# Designing a minibinder against a halobacterial ArsR regulator

The surface covered here belongs to an ArsR family transcriptional regulator from Halobacteria. It centres on a loop rich in small residues, flanked by helices, short strands and further loops.

Target sequence: MRYRPQWMNDSDDTILEFLAETGAAFSKRGLEVNFEQRGINVSYSTIKRRTEKLENAGLIKCVEQKGSYYAISESGEQYLEGELDMDNISEPDKGKNGK

Starting binder, 64 residues: NLSKKEKEKKAQEAHEKFSKLGLKGPAEDLAVSLASLFKRRYPELGIDFDFLYDFYLKKIKEMQ

Here is the predicted structure of the unmutated complex.
């Protein structure tokens, strides 16, 4: 079970899931283009704000010097799998793995 | 200690799998995406990013 802290929202999960699913690195504009192609409605301004927060939290990382290209970090993968302890959940859920 | 020819063969084989992701963007951005994906998927092969970037950039431009 993934434990989403209060500061995160659905767009963060969308970005992290896309990066994990593809395994690839993308610029912010690259995320926008690929989201649009897939019918995912996350604006560029949202991508800009959320990638900054996700990088600051260590859930994504900049991987290339040719510009800001982002890939999911090990911590980001652990978050998606419910293996990262965020200490932001005040009540236990029915903690069943959805698998 | 792969030769240049062996590195190119591995990169080519991987490209056939990666193309199924349907990634969008300019050739240079796609080359970054594919080179980074290769290193994440096959870290044990020890093929450096610059080699993969140049290989994928050339390959993508040849297909356009």
């Amino acid at each position: 079970m993934r434990y989403r802290p209060q500061w995160m929202n659905d767009s963060d999960d969308t970005i992290l899931e896309f990066l994990a699913e593809t395994g690839a690195a993308f610029s912010k504009r690259g995320l926008e283009v690929n989201f649009e192609q897939r019918g995912i409605n996350v604006s560029y301004s949202t991508i800009k704000r959320r990638t900054e927060k996700l990088e600051n939290a260590g859930l994504i990382k900049c991987v290339e010097q040719k510009g800001s290209y982002y890939a999911i970090s090990e911590s980001g993968e652990q978050y998606l799998e419910g293996e990262l302890d965020m200490d932001n959940i005040s009540e236990p859920d029915k903690g069943k793995n959805g698998k | 200690n792969l030769s240049k020819k062996e590195k190119e063969k591995k990169a080519q084989e991987a490209h056939e799998k990666f193309s199924k992701l349907g990634l969008k963007g300019p050739a240079e951005d796609l080359a970054v995406s594919l080179a980074s994906l290769f290193k994440r998927r096959y870290p044990e092969l020890g093929i450096d990013f610059d080699f993969l970037y140049d290989f994928y950039l050339k390959k993508i431009k040849e297909m356009q």

All structures and binding effects below are computed, and would take experiments to confirm. Each trial makes one swap in the binder and compares the result with the template, the best design so far.

1. Would S33->F be worth keeping? No, predicted binding declines sharply. The binder's S33, in helix 2, hydrogen bonds to the backbone of target A25. Phenylalanine cannot make that side-chain bond and probably crowds the loop, though the variant has no reliable placement to inspect.

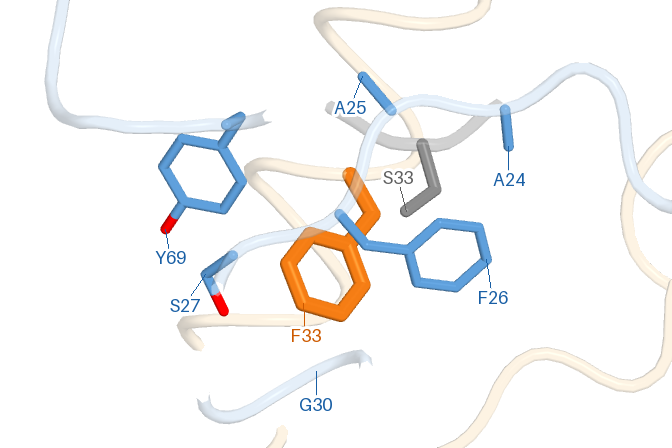
S33->F near target A25, F26 and Y69, with the old side chain gray, the new one orange and target residues blue. Throughout, dashed lines are the polar contacts of just the one model drawn; the text counts only contacts that most of the models share.

2. Is the L21->F variant worse at binding than the template? Yes, it is predicted to be worse. Binder L21, in helix 1, makes a backbone hydrogen bond to target R38. Phenylalanine keeps it and touches target T22, while binder S36 gains a bond to the target's A25 backbone. These added contacts don't explain the decline.

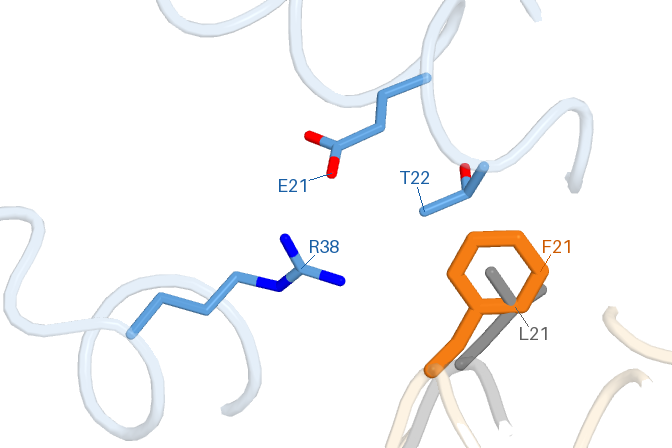
L21->F with target E21, T22 and R38.

3. Does L37->Y make a stronger or weaker binder? Much weaker, by prediction. Binder L37, in helix 2, rests against target G23 and A24. The variant cannot be placed with confidence, perhaps because a ring is too bulky so near the target's backbone.

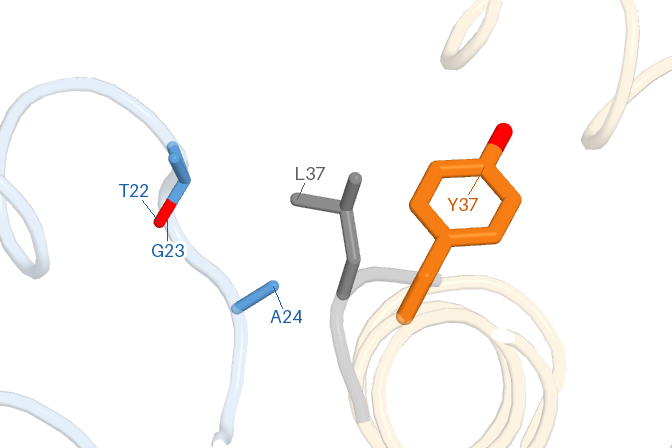
L37->Y with target T22, G23 and A24.

4. Is L21->D worth adopting? No, computed binding falls steeply. The template's bond to target R38 gives way to an uncertain binding arrangement. Aspartate may suffer from putting a charge where the binder had a hydrophobic side chain.

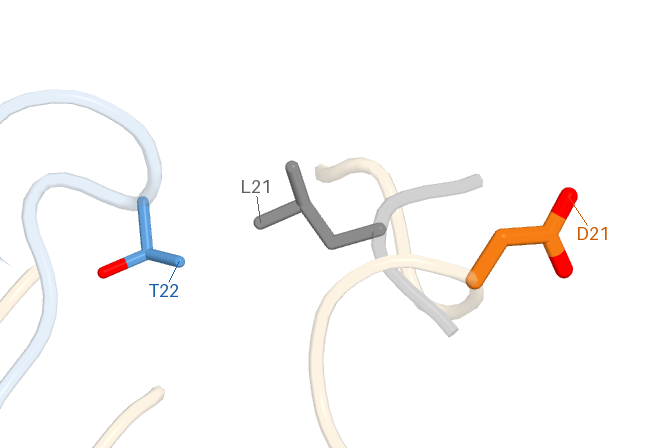
L21->D beside target T22.

5. Does L23->Y bind worse than the template? Yes, in the model. Binder L23, in a loop, lies against target F26. Tyrosine keeps that contact, reaches target T22 and A24, and hydrogen bonds to the T22 backbone. Binder S36 also bonds to target A25, but binder L21 loses its bond to target R38. Fitting the ring may disturb the neighbouring contacts.

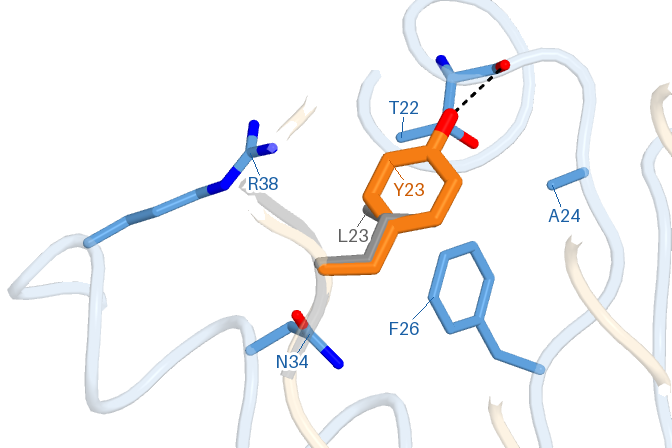
L23->Y with target T22, A24, F26 and R38.

6. Would K24->L strengthen or weaken binding? Neither; the prediction is comparable. In the binder's loop, lysine and leucine both touch target V33 and Q37 and make a backbone hydrogen bond to target N34. The positive charge seems dispensable.

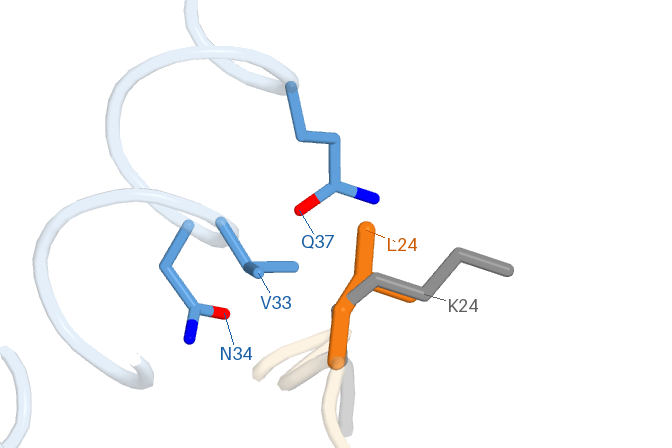
K24->L with target V33, N34 and Q37.

7. Should K24->R be kept? No, predicted binding is far poorer. Arginine preserves the charge, yet the variant has no dependable position on the target. The lysine's contacts with target V33, N34 and Q37 offer no clear reason why.

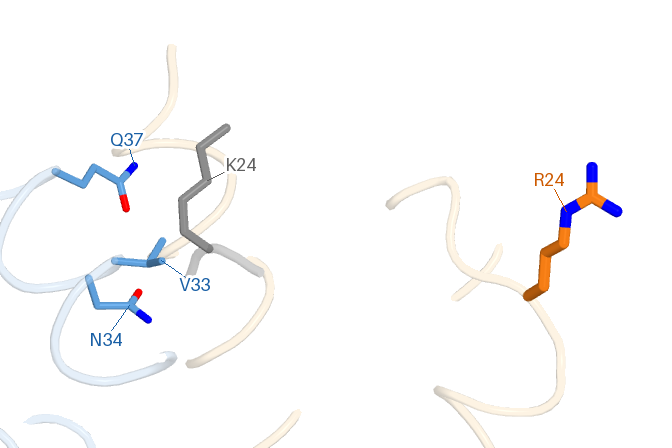
K24->R, laid onto the earlier design's pose, with target V33, N34 and Q37.

8. Is L37->E worse than the template? Yes, far worse by computation, and its placement is uncertain. Glutamate would bring a charge to the spot where leucine meets target G23 and A24. Neither offers a countercharge, so shedding water there is probably costly.

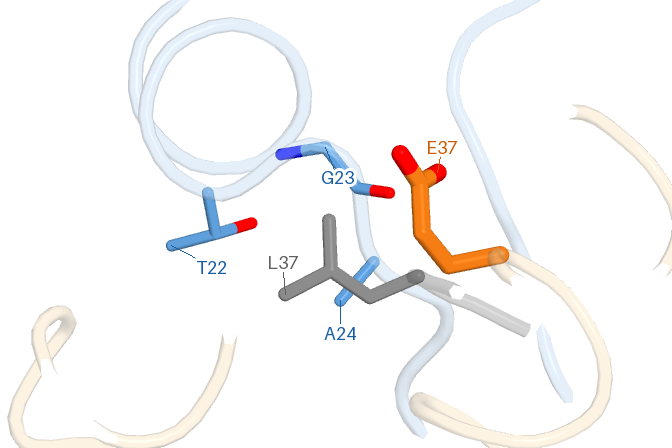
L37->E with target T22, G23 and A24.

9. Is the binder stronger or weaker with S36->D? Weaker, as modelled. At this helix 2 position, serine and aspartate both only graze target A25 and V63. Elsewhere, binder L23 reaches target T22 and binder D29 bonds to target S27. Binder R40 trades its packing against target G23 for a hydrogen bond to that residue's backbone, and loses its salt bridge to target E77. The lost charge pair may outweigh the gains.

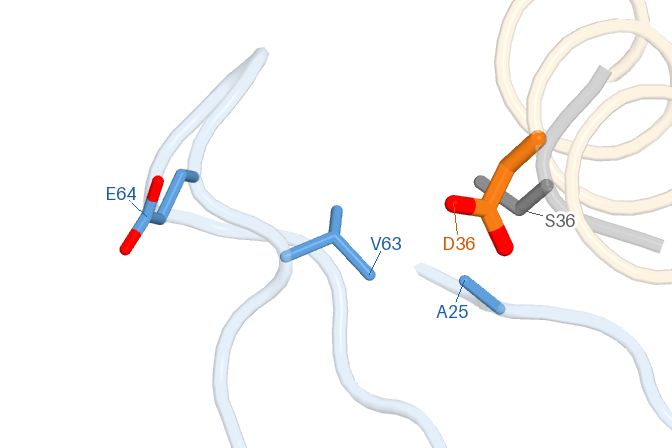
S36->D with target A25, V63 and E64.

10. Would L21->W be worth keeping? No, expected binding drops a long way. Tryptophan leans on target E21 and T22, and binder S36 bonds to target A25, but the backbone bond to target R38 disappears. The large ring may pull this end of the helix out of position.

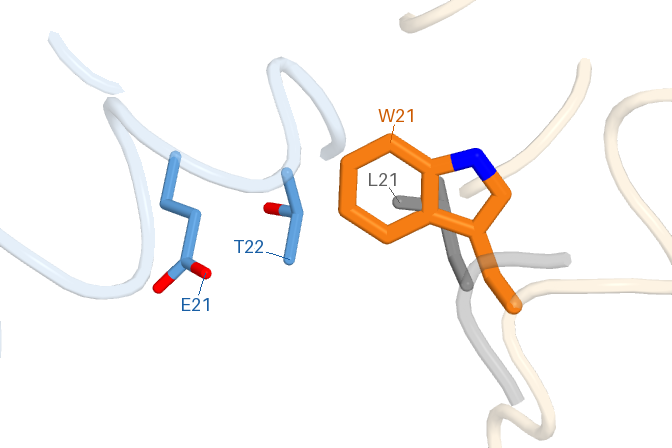
L21->W with target E21 and T22.

11. Does L23->E fall behind the template? Yes, far behind in predicted binding, with no trustworthy model of the complex. Leucine gives target F26 a hydrophobic partner, and a carboxylate is probably a poor substitute against that ring.

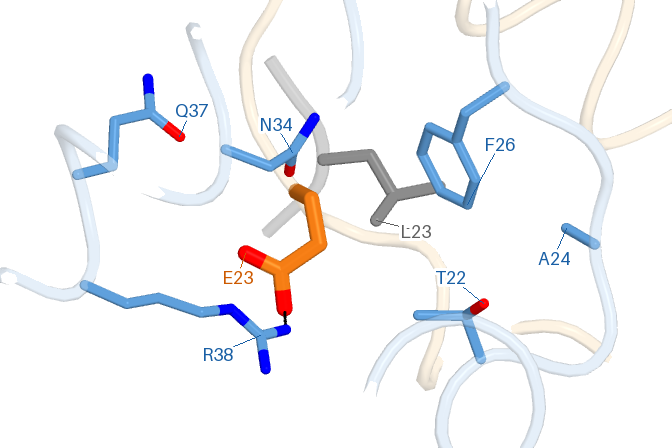
L23->E with target T22, A24 and F26.

12. Does R40->D give a stronger or weaker binder? Probably weaker, though the prediction leaves some doubt. Binder R40, in helix 2, lies against target G23 and forms a salt bridge with target E77. The short, negative aspartate hardly reaches the glycine and cannot pair with the glutamate.

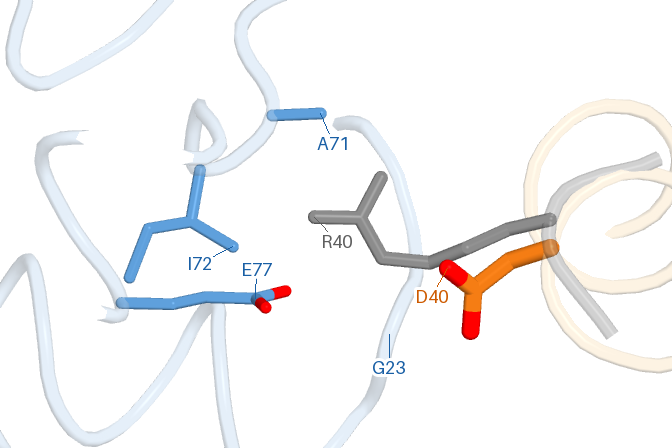
R40->D with target G23, I72 and E77.

13. Is L37->A worth adopting? Yes, predicted binding improves, and this becomes the template. Leucine touches target G23 and A24, whereas alanine touches only A24. Together with the tyrosine and glutamate results, this suggests that a small, neutral side chain lets helix 2 settle against the target's loop.

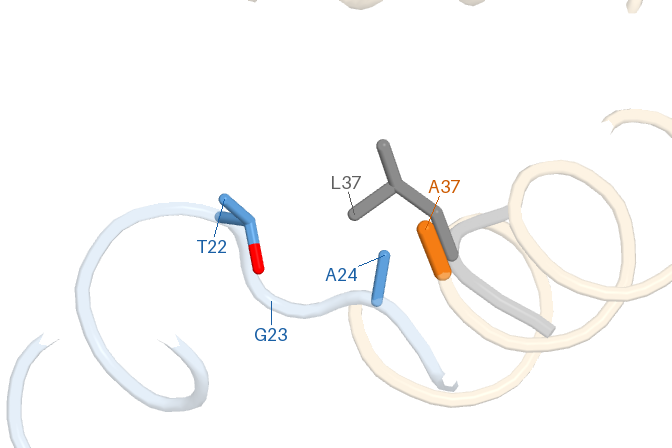
L37->A with target T22, G23 and A24.

14. Is V32->L worse than the new template? Yes, by prediction. Binder V32, in helix 2, now sits against target K66 and Y69. Leucine retains only Y69, and binder D29 stops packing against that tyrosine. Valine's compact shape seems the better fit.

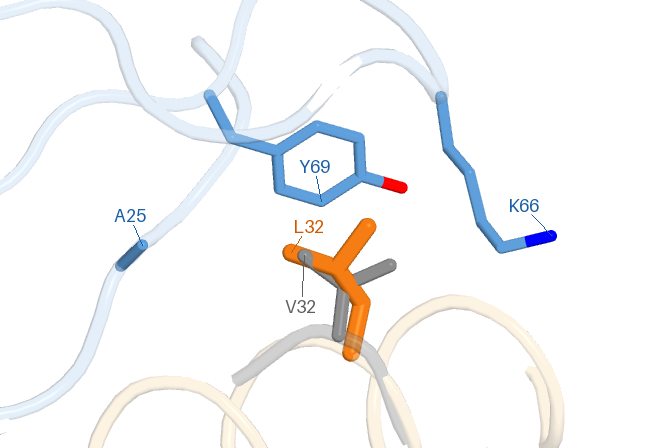
V32->L with target A25, K66 and Y69.

15. Would K24->H bind more strongly or more weakly? Neither; computed binding is about the same, so lysine stays. Histidine preserves the backbone bond to target N34 and the contact with target Q37. The position accepts quite different side chains, although arginine shows that it has limits.

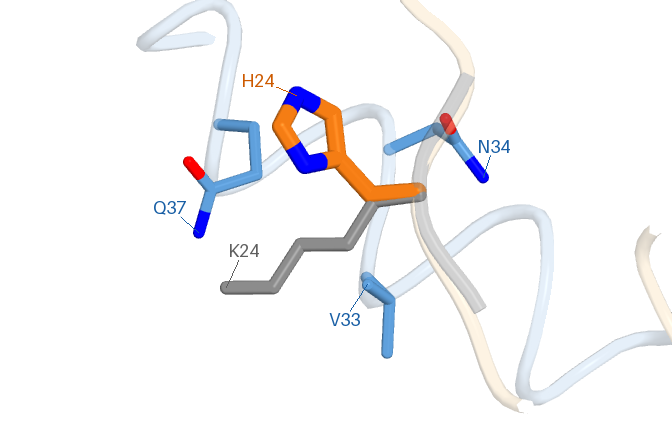
K24->H with target V33, N34 and Q37.

16. Should R40->E be kept? No, modelled binding declines. In this template, binder R40 touches target G23, hydrogen bonds to the target's I72 backbone and pairs with target E77. Glutamate gives these up for a salt bridge to target K61, while binder Y53 gains contact with target K66. As with aspartate, an acid apparently cannot replace what arginine provides.

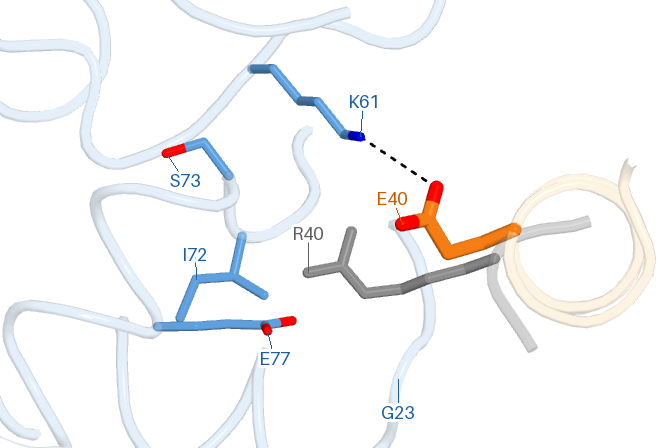
R40->E with target G23, K61, I72 and E77.

17. Is L23->T worse at binding than the template? Yes, it is predicted to be much worse. Threonine still touches target F26, so the contacts alone don't account for the drop. Being shorter and more polar than leucine, it may cover the ring less well.

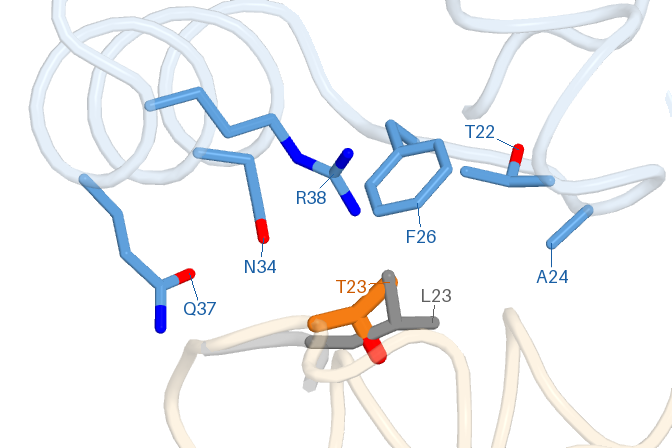
L23->T with target T22, A24 and F26.

18. Does L21->R strengthen or weaken binding? It weakens it greatly in the model. Arginine keeps the contact with target T22 and the backbone bond to target R38, and binder Y53 gains target K66. Nothing there explains the loss, but aromatic and charged replacements have all fared worse, suggesting that leucine's size and hydrophobicity both matter.

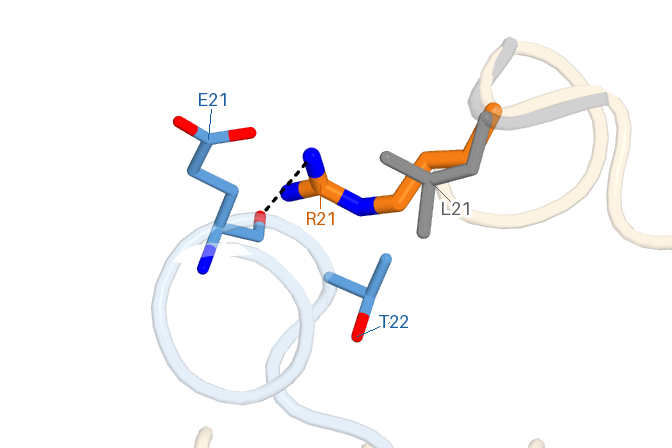
L21->R with target E21 and T22.

19. Would S36->T be worth keeping? Yes, predicted binding improves, and the swap joins the template. Serine only brushes target A25 and V63, while threonine nestles against target A24 and A25. Binder A37 also gains a hydrogen bond from backbone to backbone with target G23. The extra methyl group plausibly fills a small gap without bringing aspartate's charge.

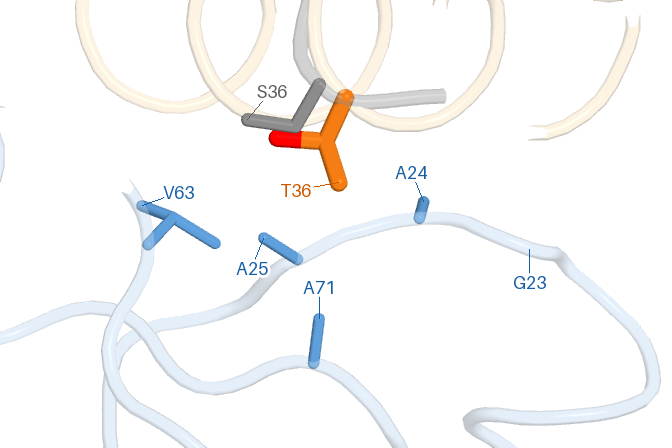
S36->T with target G23, A24, A25 and V63.

The best design carries S36->T/L37->A. It is predicted to bind far better than the starting binder, and its interface is modelled with confidence.

Final sequence: NLSKKEKEKKAQEAHEKFSKLGLKGPAEDLAVSLATAFKRRYPELGIDFDFLYDFYLKKIKEMQ

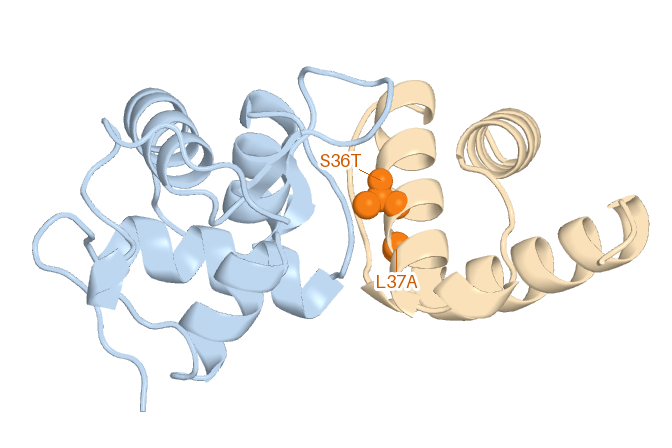
The final complex, with the target pale blue, the binder pale orange and the side chains changed from the start as orange spheres.

What does this target want from a binder? The predictions favor a close fit of helix 2 along the target's G23, A24 and A25, using small, neutral side chains: serine at binder position 33, threonine at 36 and alanine at 37. They disfavor aromatic rings at 33 and 37 and acids at 36 and 37.

Around that centre, they favor leucine at binder position 21, by target T22 and R38, and at 23, against target F26. Aromatic or charged replacements fare worse at both, as does threonine at 23. Valine is preferred to leucine at binder position 32, against target K66 and Y69, and arginine to either acid at 40, where it reaches target I72 and E77. Binder position 24 bonds to target N34 through its backbone and tolerates lysine, leucine or histidine, but not arginine. Binder D29 and F49 also meet target Y69 and K66 respectively, though no trial swaps them. Overall, the predictions favor a snug fit over extra bulk, even when a larger side chain touches more of the target.